# A nanobody against a SnoaL-like domain

The surface this nanobody covers on its target, a SnoaL-like domain-containing protein from the PVC group, combines a short stretch of helix, nearby strands and loops, and mixes charged with nonpolar side chains.

Target sequence: MTAQLPSTAAAFLRTVNEHAPAGFITLFTEDAVVDDAGREIRGREAIREWAAHDIFAANVTFEVHNVSGTDGDATITTRVDGTFDRTGLPDPLIMTFRVVGERGKVSGLTCRLPG

Starting nanobody: EVQLQASGGGLVQAGGSLRLSCAASGRSISNLNVAWFRQAPGKEREFVTAITGIKDATSYTDSVKGRFTISRDNAKNTVYLEMNSLKPEDTAVYYCATPFRIIIKNLKDPSEYDYWGQGTQVTVSS

Predicted complex (target, then binder):
């Protein structure tokens, strides 16, 4: 049995893996914040631009390795694949995503490499 | 935001050496990709070298391999470019840059870089 993902985390993963940028942006609250390895991206429009470049243009996909936390604050550990430049990156590339949600939407997303 | 300051340029004779520095402030550049680009008069900006954030892997354009060395000092928040066996064709304004992110599509493409230092002039006379 695969561990059940919180609904906002599952939607986040699904929209990326299905390459659905329009669906992806609807997951975020209007004032949501993405923290991408220390780079802060605030608001839905900035997040749309960030995702277009860093996720969708790079054809990113996720293969989940672990989920912890709660429905409103989940941490996903996942293998990340795509067509991005792999020079100097670990193989496989493993990242963590902390998905903070409210009222069925994502208000915060924190992206990190494991320590 | 990160601010970059390139320095160390100057006039040297062919065969000489220079060390360029790219000092960062505002944020740490540890774990970030940093690259040097150069632009000669009448030419487009071209990739010279990069050091990756995660493993400090290095990449060099063919014309500088064996002569140039890029390195990082995280304690000083600075990236260095050691330039040896300089040739007149190395004459250019040298820029350091970072995308301030880990995932990029192409390390050698200047459009991937959001943060640029002021250029430093390197002039190599024959």

Every structure and binding outcome here is computed, not measured. Numbering runs sequentially along each chain, not by an antibody scheme. Edits are always in the binder, and each candidate is compared with the reference, the best design so far.

## I54->L/R101->K/N106->D

Binder I54 rests on target P90 and L113, R101 hydrogen-bonds to target H53 and salt-bridges to D54, and N106 grazes target D85. Would ordering this candidate give us a better binder?

No, the prediction is an equivalent binder, so the reference stays. L54 adds target L89. K101 keeps the salt bridge but loses H53, and D106 sits near the like-charged D85. Binder K105 gains a backbone hydrogen bond to D85, so gains and losses may cancel.

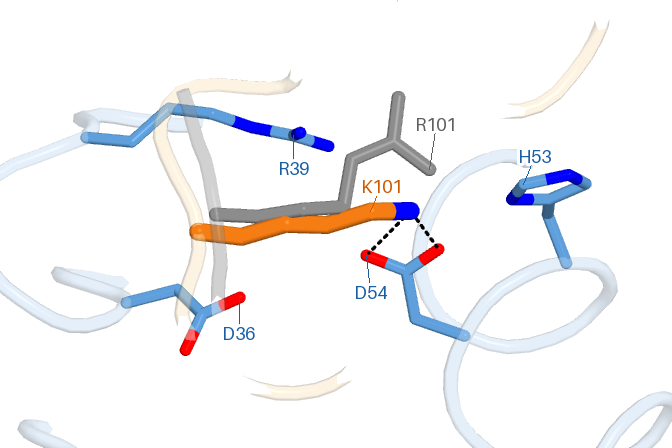
R101->K near target R39, H53 and D54, with the old side chain gray, the new one orange and target residues blue. Only one of the repeated predictions is pictured each time, with dashes for its possible hydrogen bonds; the discussion ignores those that don't recur across predictions.

## F100->L/I102->D/I103->V

In CDR3, F100 lies against target R39, I102 against A37 and L113, and I103 against F84. Do these edits do anything to binding?

Yes, they greatly weaken predicted binding, and no reliable pose emerges. A charged aspartate on a nonpolar patch is a plausible cause, though it is not tested alone.

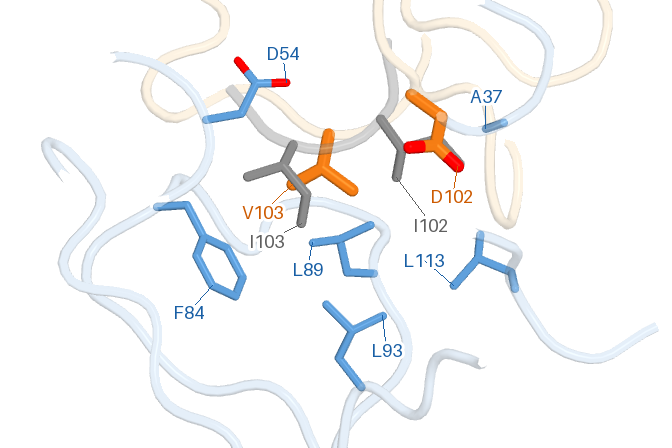
I102->D and I103->V laid onto the reference pose, near target A37, F84 and L113.

## I102->L/N106->Q/D114->N

Binder I102 touches target A37 and L113, while N106 and D114 only brush target D85 and R39, respectively. Should this count as a gain-of-binding variant?

No, it is predicted to lose binding, and its placement is uncertain. Leucine is as nonpolar as isoleucine but branches differently, so shape may matter at 102.

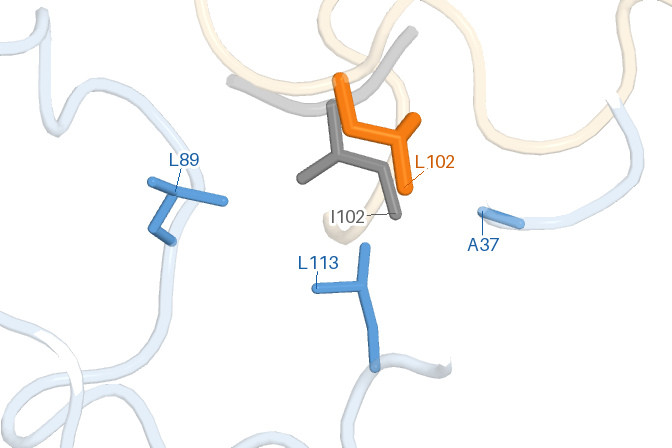
I102->L beside target A37, L89 and L113.

## T52->Y/F100->Q/L107->Y

Binder T52 meets target T87 and G88, and F100 meets R39. Binder L107 leans on target T87 and hydrogen-bonds through its backbone to D85. Would this be a better binder to order?

No, it is modelled as far worse, with no dependable pose. Two tyrosines may crowd the target loop around T87.

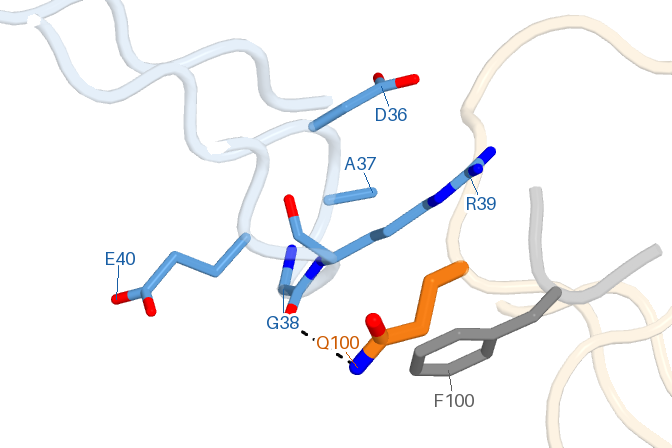
F100->Q beside target A37, G38 and R39.

## K55->E/P99->E/K105->L

Binder K55 lies on target G88 and P90, P99 has no steady contact, and K105 skims target H53, A57, F84 and D85. Does changing them affect binding at all?

Yes, it strengthens predicted binding, and this candidate becomes the reference. L105 settles against target H53, A57 and A58, while E55 hardly touches the target and E99 stays free. Binder R101 gains packing on target R39, and I102 on M95; binder R27 loses its hydrogen bond to target G38, and I54 leaves P90. Leucine's fit to the alanine-bearing helix is the likeliest explanation, but the edits are not separated.

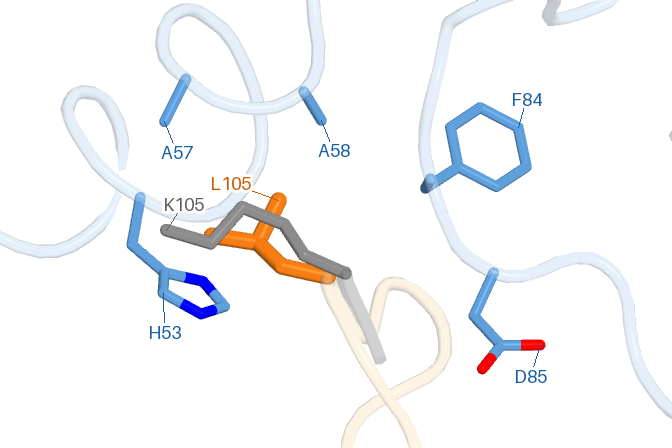
K105->L among target H53, A57, A58, F84 and D85.

## F100->Y/L105->I/L107->M

Binder F100 contacts target R39, L105 the helix at H53, A57 and A58, and L107 the loop at D85 and T87. Is this a variant that gains binding?

No, the computed loss is large, and the pose is unresolved. All three edits are chemically mild, and the contacts do not explain the drop.

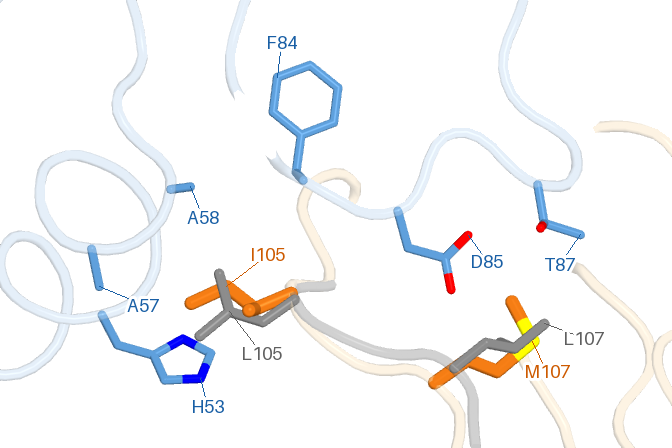
L105->I and L107->M near target H53, A57, A58, D85 and T87.

## A57->F/F100->W/L105->E

The binder's own A57 grazes target T87 and G88, F100 rests on target R39, and L105 on the target helix. Would we do better by ordering this one?

No, we expect a far worse binder, without a trustworthy pose. Glutamate may suit the helix's alanines poorly, and phenylalanine may crowd the loop.

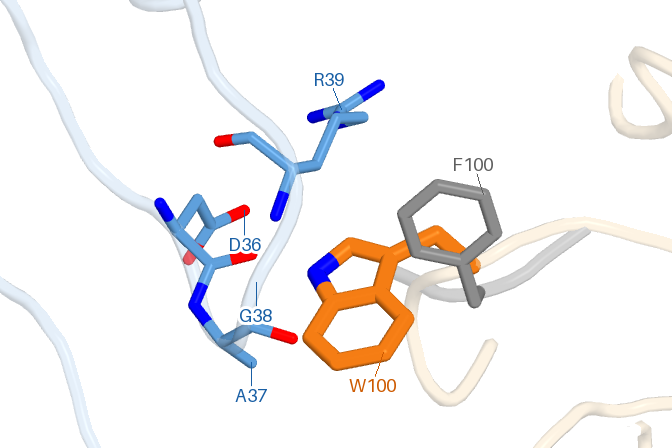
F100->W laid onto the reference pose, beside target A37, G38 and R39.

## I54->L/R101->Q/I103->E

Binder I54 touches target L113, R101 touches R39 and H53, and I103 touches D54 and F84. Do these edits move binding either way?

Yes, predicted binding weakens sharply, and no clear pose forms. I54->L appeared earlier in a neutral candidate, so suspicion falls on the others, which remove a positive charge and add a negative one near target D54.

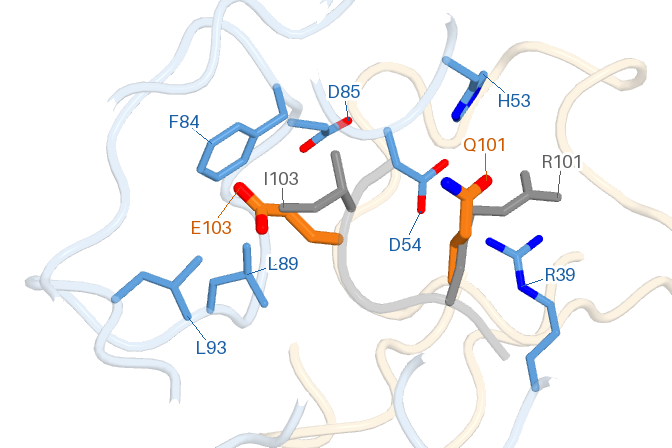
R101->Q and I103->E laid onto the reference pose, near target R39, H53, D54 and F84.

## F100->W/I104->V/L107->K

Binder F100 sits on target R39, I104 pairs backbone to backbone with D85, and L107 holds D85 and T87. Should we call this a gain of binding?

No, predicted binding is neutral, and the reference stays. W100 hydrogen-bonds to the backbone of target A37. V104 and K107 keep the bonds to D85, and K107 also packs on it and bonds to the backbone of T87. Binder R101 loses its packing on target H53, while I102 and I103 shift contacts. Backbone bonds can survive a side-chain swap, which may explain the tolerance.

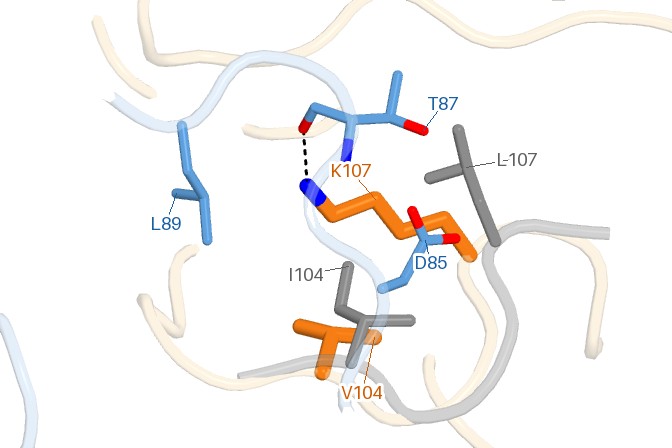
L107->K and I104->V beside target D85, T87 and L89.

## T52->L/I104->N/L107->Y

Binder T52 and L107 both touch target T87, and the backbones of I104 and L107 bond to D85. Would ordering these edits improve our binder?

No, the model gives a far worse binder that it cannot place reliably. Asparagine could make the same backbone bond in principle, but the edits together may distort the fit to this loop.

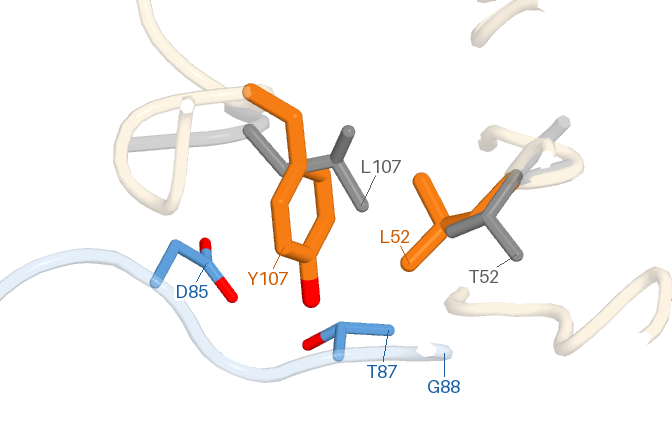
L107->Y and T52->L laid onto the reference pose, near target D85, T87 and G88.

## T52->N/L105->M/L107->Y

Binder T52 and L107 flank target T87, while L105 covers the target helix. Does this combination make any difference to binding?

Yes, computed binding is much weaker, with no settled pose. Tyrosine at 107 again accompanies a loss, but always alongside an edit at 52, so either could be responsible.

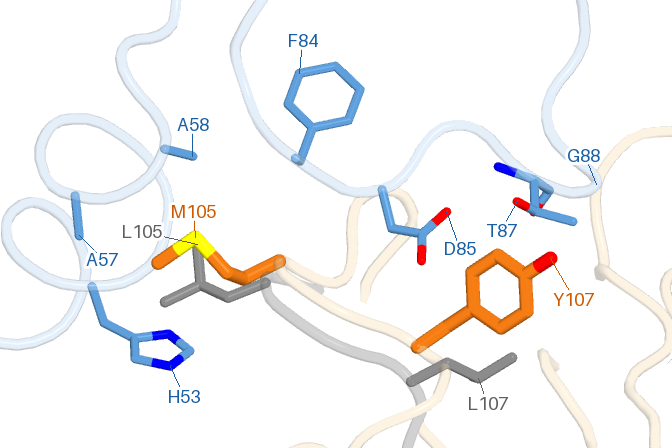
L105->M and L107->Y near target H53, A57, A58, D85 and T87.

## T52->Y/I102->W/L107->N

Binder I102 nestles against target A37, M95 and L113, and T52 and L107 against T87. Does this qualify as a gain-of-binding variant?

No, it loses heavily in the prediction and lacks a credible pose. Tryptophan may be too large for the space isoleucine fills, though the other edits could contribute.

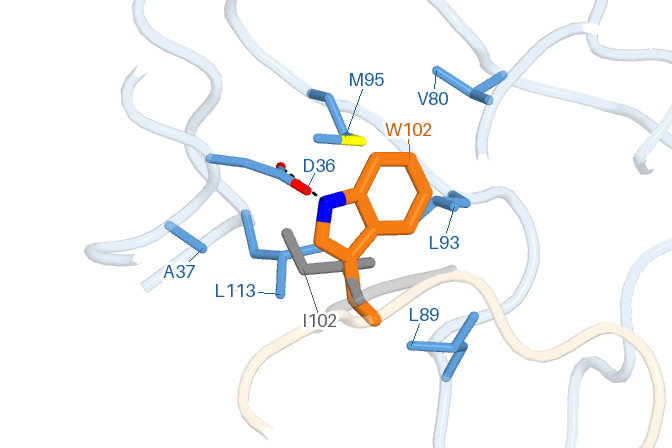
I102->W among target A37, L89, L93, M95 and L113.

## T52->N/L105->W/L107->Y

Once more, binder L105 starts on target H53, A57 and A58, with T52 and L107 on T87. Would this version be a better binder?

No, it is predicted to be far worse, its position undetermined. It shares T52->N/L107->Y with the methionine candidate, so that pair may explain both losses, and we learn little about 105.

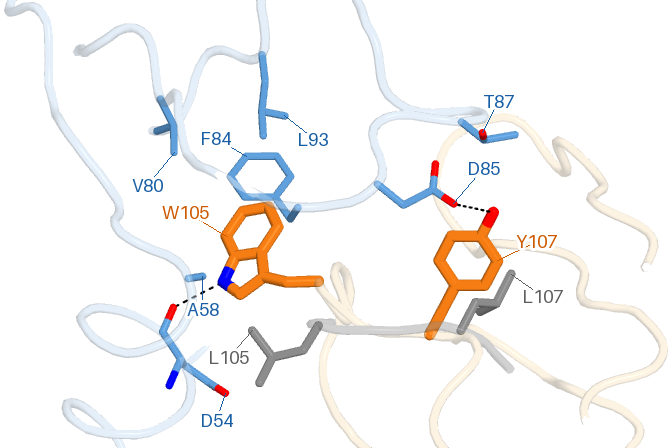
L105->W and L107->Y near target D54, A58, F84, D85 and T87.

## S28->T/F100->A/D114->N

Binder S28 has no steady contact, F100 presses on target R39, and D114 just brushes it. Do these edits do anything to binding?

Yes, they greatly strengthen predicted binding, giving a new reference. A100 only grazes R39, T28 and N114 make no lasting contact, and binder I102 loses target M95. The contacts do not explain the gain. Alanine might let CDR3 settle more easily, but tryptophan is also tolerated there in one candidate, and no edit is isolated.

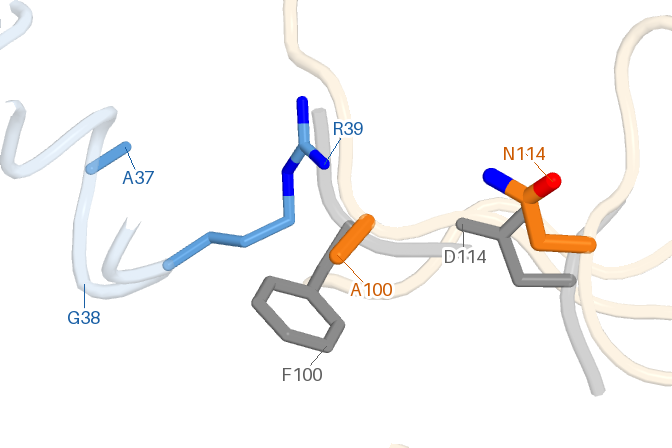
F100->A and D114->N near target A37, G38 and R39.

## T52->Q/R101->W/L107->H

Binder T52 touches target T87 and G88, and L107 holds D85 and T87. Binder R101 packs on target R39 and H53 and salt-bridges to D54. Should this be considered a gain of binding?

No, a large loss is predicted, with no convincing pose. Tryptophan cannot form the salt bridge, which may compound the changes around T87.

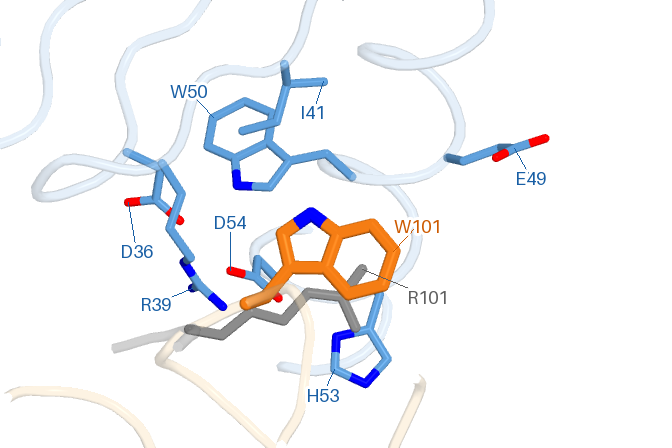
R101->W among target R39, W50, H53 and D54.

## What this target wants

The best design carries K55->E/P99->E/K105->L and S28->T/F100->A/D114->N. It is predicted to bind far better than the start, with a moderately confident interface.

Final nanobody: EVQLQASGGGLVQAGGSLRLSCAASGRTISNLNVAWFRQAPGKEREFVTAITGIEDATSYTDSVKGRFTISRDNAKNTVYLEMNSLKPEDTAVYYCATEARIIILNLKDPSEYNYWGQGTQVTVSS

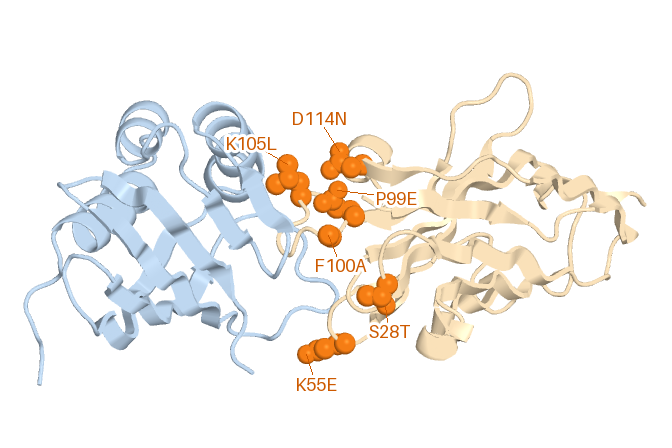
The final complex, with the target pale blue, the binder pale orange and side chains that differ from the start as orange spheres.

The predictions favor an interface carried mainly by CDR3. Binder 101 suits a positive side chain facing target D54, despite nearby R39. Isoleucine suits 102, against target A37 and L113, and 103, against F84. Leucine at 105 covers the target helix, where binder E112 hydrogen-bonds to H53.

The backbones of binder 104 and 107 hold target D85, with isoleucine or valine tolerated at 104 and leucine or lysine at 107. In CDR2, T52 rests on target T87 and G88, and I54 on L113. Position 100 needs no aromatic ring.

Because edits always come in groups, the cautions are inferences. The predictions disfavor acidic residues at binder 102, 103 and 105, loss of the positive charge at 101, bulk at 102, and replacing T52 and L107 together.